# Sequence variants of a nanobody against a MIP18 family-like protein

The target was a MIP18 family-like domain-containing protein from Paenibacillaceae, possibly one domain of a longer chain. Its binding site combined loops and helices, with many hydrophobic side chains among a few charged ones. The binder was a 124-residue nanobody.

Target sequence: MNLEDRILTALEEVLDPEVGVNIVDLGLVYEVSADENGKVKIEMTLTIPECPLADEIVEQVKKTVSQLPGVKEVDVRLVWEPRWTPARMNDRAREEIRARMSAVE

Starting nanobody sequence: QVQLVESGGGLVQAGGSLRLSCAASGFSVSEVGMAWFRRAPGKEREFVAAISASGGSTYYTDSVKGRFTISRDHAKNTVSLQMNSLRPEDTAVYYCARSFSEGPLGFEELYPYWGQGTRVTVSA

Structure prediction before any mutation:
């Protein structure tokens, strides 16, 4: 498993606090790249622009990825194009949200 | 048991103001995210405004920023939408919605509970 795959797996530990689902399953991670020197670039978005928790989410991403073997530097960039929509969610995110919605009685 | 009832709709001239109210029962408006959506004639329902459970975060669609304000009243268990500088394109049925989560979410598929709607007509 290459470093980029290990990064994506680790990012499944980072939750979006507004939705309560991890950022990978939500489709918030747009790009992950790592060079031979262990410099990692992550492009990601959030479910809403101007999220007041943006800095905290970014710091959690940096912390989570920085702990991985082979990572020397982490640059996280928030991007807003393309805009996130629920269509970017994978099946795990959809099922978790559906289960929480059906438990509302 | 969960119910949302909108009120305050009506006919208003362009440039005017209107305040919509959403009375909630079966839950506290401070426990979950709340939103207003609207459906113009012949169009799909679209997001207007949302407020987080804490009230610390609000989110508006671009076309209403600076004109509309979402707020809530914990004592009355209501959510309101103050609509200023109204335009004919604001004509729609306005719906109050309750989120499954605490955040101010902008997508209708994240809202399990809806009111019946209140009609707003803005004449030229």
């Amino acid at each position: 498993m290459n470093l980029e795959d290990r990064i994506l797996t680790a990012l499944e530990e980072v939750l979006d606090p507004e939705v309560g689902v991890n950022i990978v399953d939500l489709g918030l991670v747009y790009e992950v790249s790592a060079d031979e020197n262990g410099k990692v670039k992550i492009e990601m978005t959030l479910t809403i622009p101007e999220c007041p928790l943006a800095d905290e989410i970014v710091e959690q991403v940096k912390k989570t990825v920085s702990q991985l073997p082979g990572v020397k530097e982490v640059d996280v960039r928030l991007v807003w194009e393309p805009r996130w929509t629920p269509a970017r969610m994978n099946d795990r995110a959809r099922e978790e949200i559906r289960a929480r919605m059906s438990a509302v009685e | 048991q969960v119910q949302l009832v909108e009120s305050g709709g009506g006919l208003v001239q362009a440039g005017g103001s209107l305040r919509l109210s959403c009375a909630a029962s079966g839950f506290s408006v401070s426990e979950v995210g709340m939103a207003w959506f609207r459906r113009a004639p012949g169009k799909e329902r679209e997001f207007v405004a949302a407020i987080s459970a804490s009230g610390g975060s609000t989110y508006y669609t671009d076309s209403v920023k600076g004109r509309f304000t979402i707020s809530r009243d914990h004592a009355k268990n209501t959510v309101s939408l103050q609509m200023n500088s109204l335009r004919p394109e604001d004509t729609a049925v306005y719906y109050c919605a309750r989120s499954f989560s605490e955040g101010p979410l902008g997508f209708e598929e994240l809202y399990p509970y809806w009111g019946q709607g209140t009609r707003v007509t803005v004449s030229a």

Residues are numbered sequentially along each chain, without an antibody scheme. Initially, the nanobody's second complementarity-determining region (CDR2) lay against target Ile48, Pro49 and Pro52. CDR3 supplied most of the interface, reaching target Glu18, Val19, Ile48, the segment from Trp84 to Pro86, and a helix bearing Ile97, Arg100, Met101 and Val104.

All structures and changes in binding were computed, and none was checked by experiment. Each design was made from and compared with the baseline, the best design up to that point.

(1) The mutation S101H reduced predicted binding. Ser101 in CDR3 had formed a hydrogen bond to the backbone of target Glu18, and the histidine variant could not be placed with confidence. A small hydroxyl side chain probably fitted this close approach better than an imidazole ring.

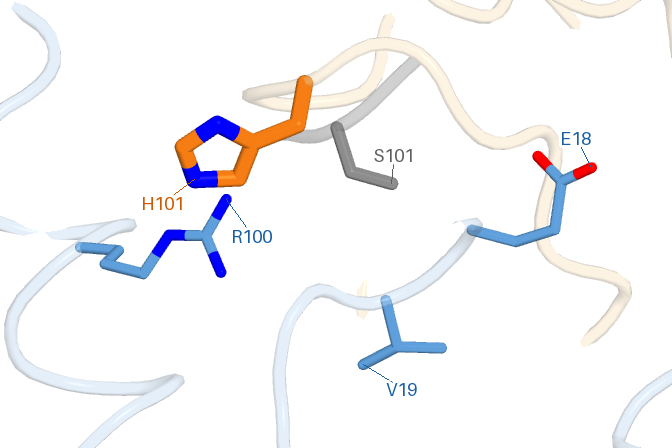
S101H overlaid on the baseline pose near target Glu18, Val19 and Arg100, with the old side chain gray, the new one orange and target residues blue. The close-ups each come from a single predicted structure, whose polar contacts are dashed; a bond that most other predictions lack is treated as absent in the text.

(2) With Y59M, predicted binding was greatly reduced. Tyr59 in CDR2 had rested against target Ile48 and Pro49, whereas methionine gave no reliable pose. A flexible chain may have been a poor substitute for a flat ring on this nonpolar patch.

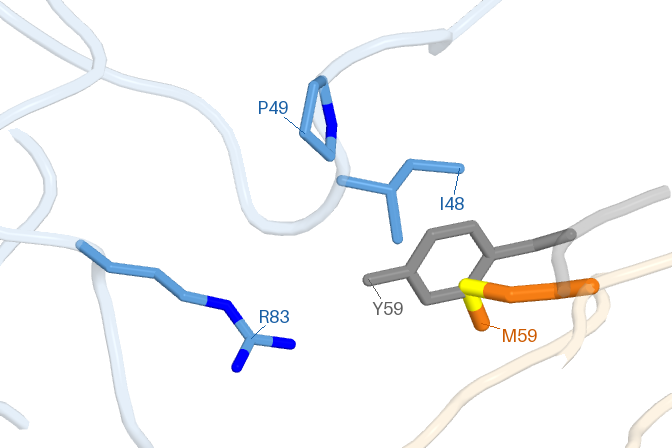
Y59M beside target Ile48, Pro49 and Arg83.

(3) Y113F left predicted binding essentially unchanged. At the end of CDR3, phenylalanine lost tyrosine's hydrogen bond to the backbone of target Val104 but lay against both Val104 and Glu105. Elsewhere, binder Ser57 lost contact with target Pro52. The tyrosine hydroxyl appeared dispensable, and the starting design remained the baseline.

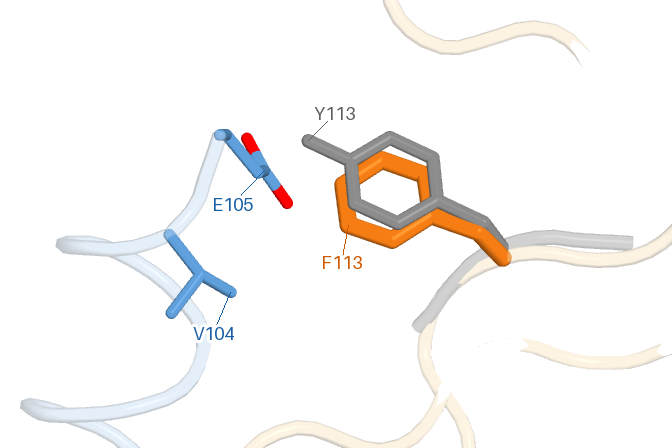
Y113F beside target Val104 and Glu105.

(4) The double mutation P104G/F107Y greatly reduced predicted binding. In CDR3, Pro104 had contacted target Glu18 and Ile48, while Phe107 had covered target Trp84, Thr85 and Pro86. No dependable pose emerged for the variant. Glycine could have removed packing and loosened the loop, but this design alone could not separate the two mutations.

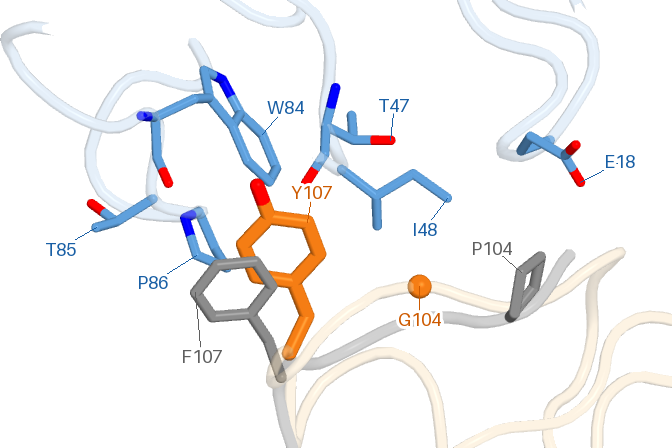
P104G/F107Y overlaid on the baseline pose, with target Glu18, Thr47, Ile48 and Trp84 to Pro86.

(5) E102Y reduced predicted binding. Glu102 in CDR3 had only grazed target Glu18, yet the tyrosine variant had no well-defined placement. The contacts did not explain the loss.

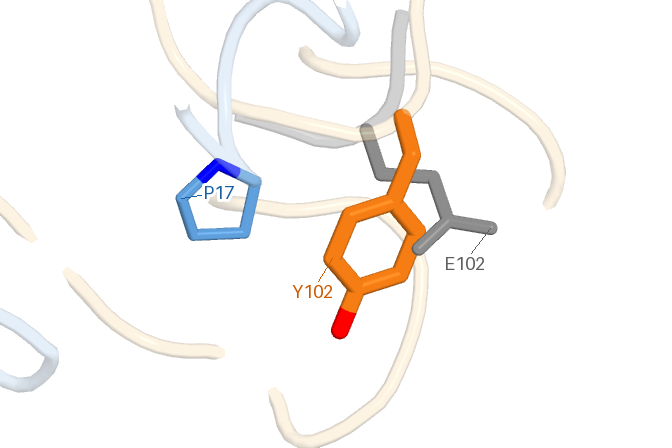
E102Y beside target Pro17.

(6) For P104H, predicted binding was sharply reduced. Proline had fitted against target Glu18 and Ile48, and histidine left the pose uncertain. A polar aromatic ring may have suited this space poorly.

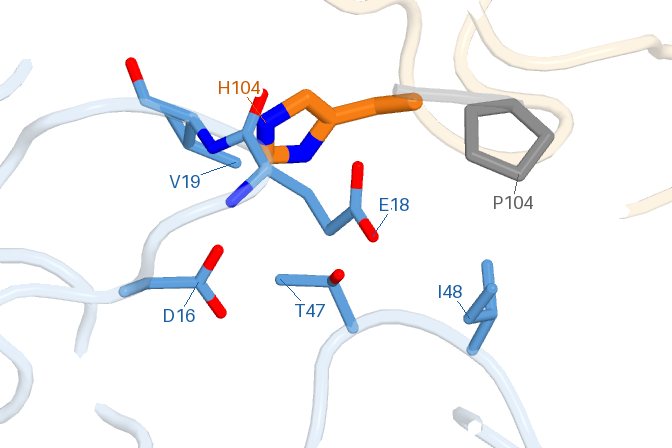
P104H overlaid on the baseline pose, with target Asp16, Glu18, Val19, Thr47 and Ile48.

(7) F107M reduced predicted binding. The phenyl ring had lain across target Trp84, Thr85 and Pro86, and no trustworthy arrangement was found with methionine. Since both side chains are nonpolar, hydrophobicity alone seemed insufficient here.

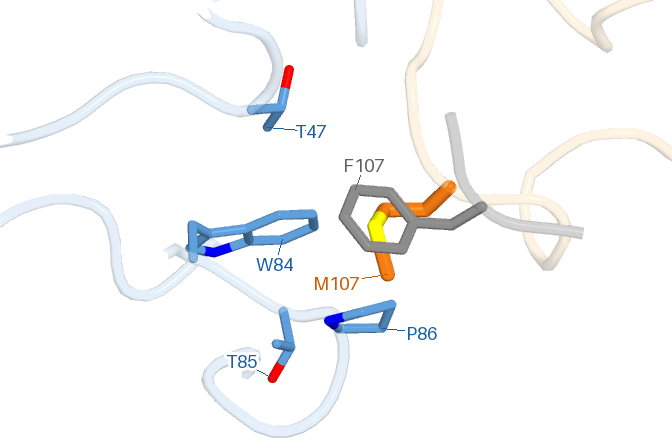
F107M beside target Thr47, Trp84, Thr85 and Pro86.

(8) With F107Y alone, predicted binding was about the same. Tyrosine preserved the packing against target Trp84, Thr85 and Pro86 and added a hydrogen bond to the Trp84 backbone, while binder Ser57 lost contact with target Pro52. The extra bond brought no net gain, so Phe107 stayed. This result pointed to P104G as the likely cause of the loss in design 4.

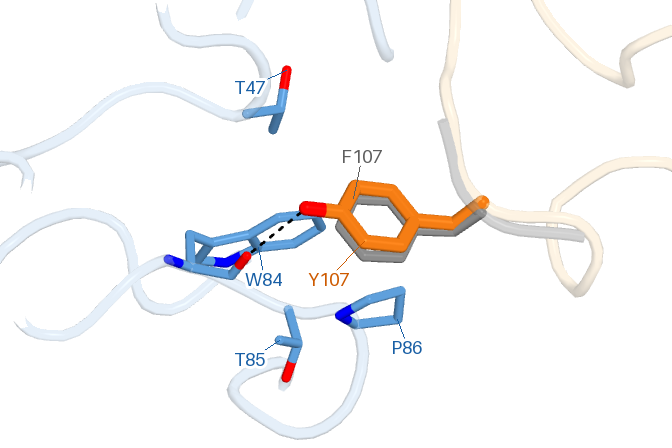
F107Y beside target Thr47, Trp84, Thr85 and Pro86.

(9) The double mutation G106I/Y113I improved predicted binding. Gly106 in CDR3 had made no consistent contact, whereas Ile106 met target Ile48. Ile113 gave up tyrosine's hydrogen bond and only brushed target Val104 and Glu105, and binder Ser57 parted from target Pro52. The new hydrophobic pairing plausibly outweighed these losses, although neither mutation was tested alone. Both were carried into the new baseline.

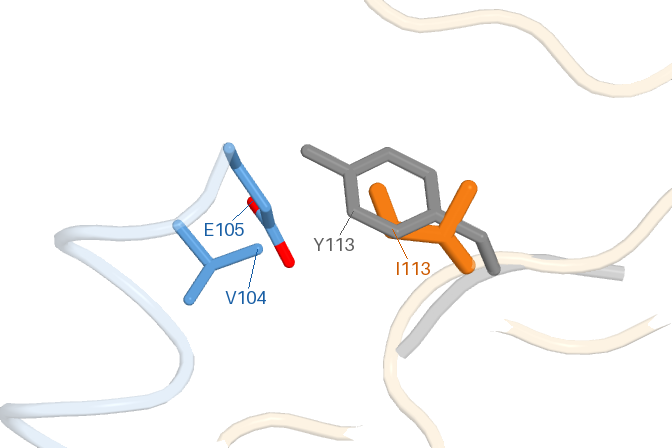
Y113I, one of the paired mutations, beside target Val104 and Glu105.

(10) F100D greatly reduced predicted binding. Phe100 in CDR3 had packed against Ile97, Arg100 and Met101 of the target helix, and the aspartate variant could not be positioned reliably. Despite the nearby arginine, this surface apparently favored a large nonpolar group over a small charge that would be costly to bury.

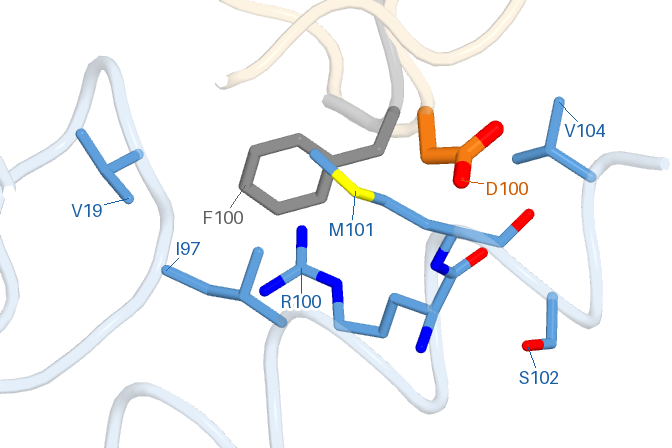
F100D overlaid on the baseline pose, with target Val19, Ile97, Arg100, Met101, Ser102 and Val104.

(11) With L110F, predicted binding was improved. Leu110 in CDR3 had contacted target Met101, but phenylalanine instead reached target Val19, Trp84 and Met89. Binder Phe100 also regained contact with target Val19. The larger ring probably filled this hydrophobic region more completely, and Phe110 joined the baseline.

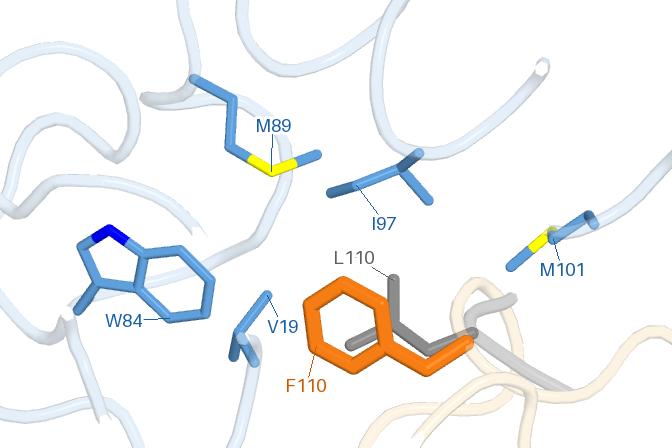
L110F among target Val19, Trp84, Met89, Ile97 and Met101.

(12) P104M improved predicted binding. In the baseline, Pro104 had packed against target Glu18 alone. Methionine kept that contact, extended to target Pro52 and formed a hydrogen bond to Glu18 through its own backbone. Both the longer side chain and the backbone NH, which proline lacks, may have helped. This design became the baseline.

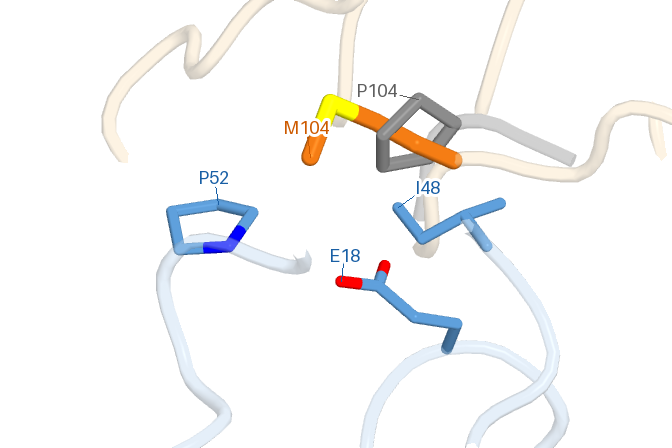
P104M beside target Glu18, Ile48 and Pro52.

(13) After M104Y, predicted binding was greatly reduced. Tyrosine retained the backbone hydrogen bond and the packing with target Glu18 and Pro52, and also touched Ile48. However, binder Ile106 lost its packing against target Ile48, as did binder Tyr59 against target Pro49. The rigid ring seemed to gain its contact by displacing its neighbors.

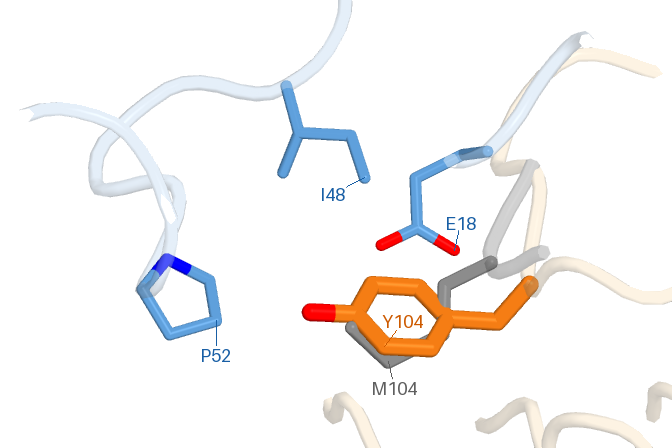
M104Y beside target Glu18, Ile48 and Pro52.

(14) F107V/P112I sharply reduced predicted binding. Phe107 had covered target Trp84 to Pro86, and Pro112, also in CDR3, had met target Met101 and Val104. The variant yielded no credible pose. Valine may have been too short, or losing proline may have altered the loop, but their effects could not be separated.

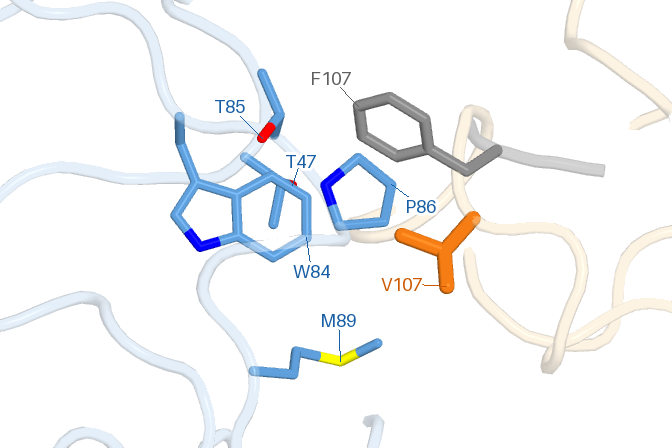
F107V, one of the paired mutations, beside target Thr47, Trp84, Thr85, Pro86 and Met89.

(15) For M104P/F107Y, predicted binding was reduced. Proline still touched target Glu18 but lost the hydrogen bond and the Pro52 contact. Tyr107 kept the ring packing and again bonded to the backbone of target Trp84. Binder Leu105 and Phe110 lost contact with target Val19 and Pro86, respectively, while binder Ile113 gained target Val104. Designs 8 and 12 suggested that the return to proline was chiefly responsible.

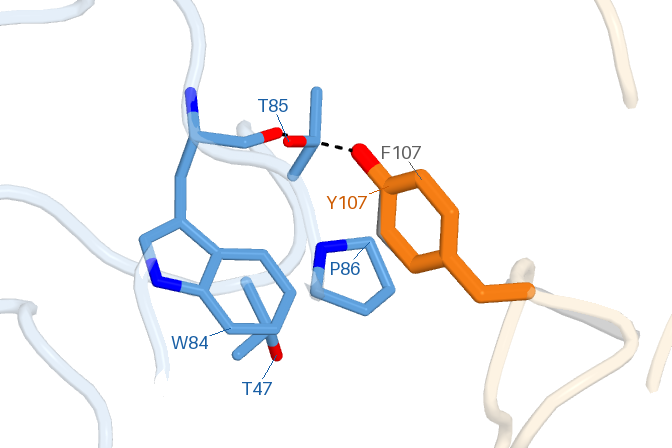
F107Y, one of the paired mutations, beside target Thr47, Trp84, Thr85 and Pro86.

(16) F107Q reduced predicted binding. Glutamine formed a hydrogen bond to the backbone of target Thr47 and still met Trp84 and Pro86, but no longer Thr85. Binder Phe110 lost contact with target Pro86, while binder Ile113 gained target Val104. A new polar bond apparently could not replace the broad surface of an aromatic ring.

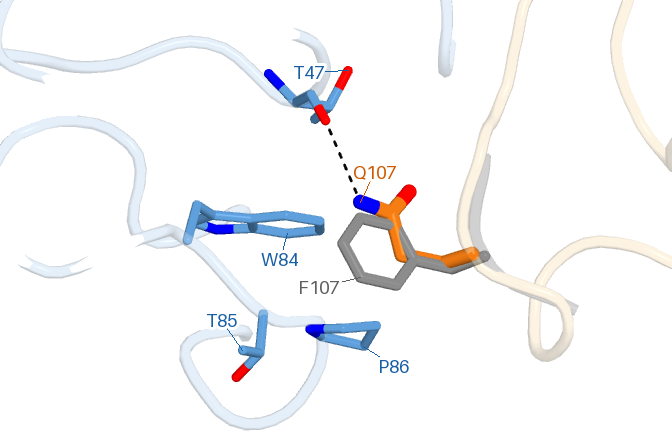
F107Q beside target Thr47, Trp84, Thr85 and Pro86.

The best of the series was design 12, carrying P104M/G106I/L110F/Y113I. Its predicted binding was greatly improved over the start, and its interface was modelled with confidence.

Final nanobody sequence: QVQLVESGGGLVQAGGSLRLSCAASGFSVSEVGMAWFRRAPGKEREFVAAISASGGSTYYTDSVKGRFTISRDHAKNTVSLQMNSLRPEDTAVYYCARSFSEGMLIFEEFYPIWGQGTRVTVSA

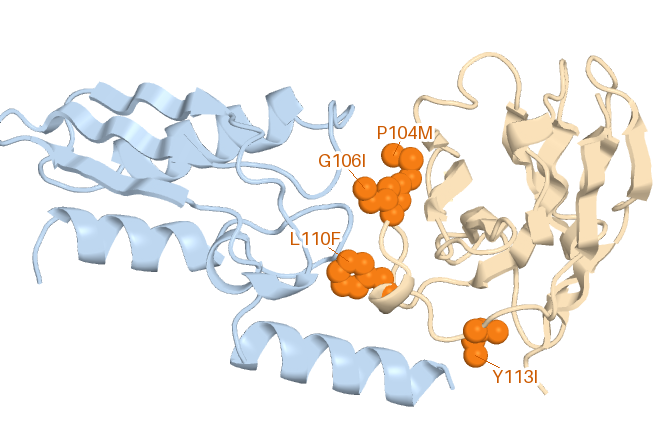
The final complex, with the target pale blue, the binder pale orange and side chains that differ from the start shown as orange spheres.

Against this target, the predictions favored a largely hydrophobic interface built around four aromatic binder residues. Tyr59 lay on target Ile48 and Pro49, Phe100 on Val19 and the helix, Phe107 on Trp84 to Pro86, and Phe110 among Trp84, Pro86, Met89 and Ile97. Tyrosine served about as well at position 107. Around these rings, the binder's small Ser101 and the backbone of its flexible Met104 formed hydrogen bonds with target Glu18. Binder Pro112 added nonpolar packing, as did Ile106, which was favored together with Ile113.

The predictions disfavored aspartate at binder position 100, methionine at 59, histidine at 101, tyrosine at 102, the nonaromatic residues tried at 107, and histidine, tyrosine and probably glycine at 104. They gave no net reward for an added hydrogen bond or contact that came at the expense of the surrounding packing.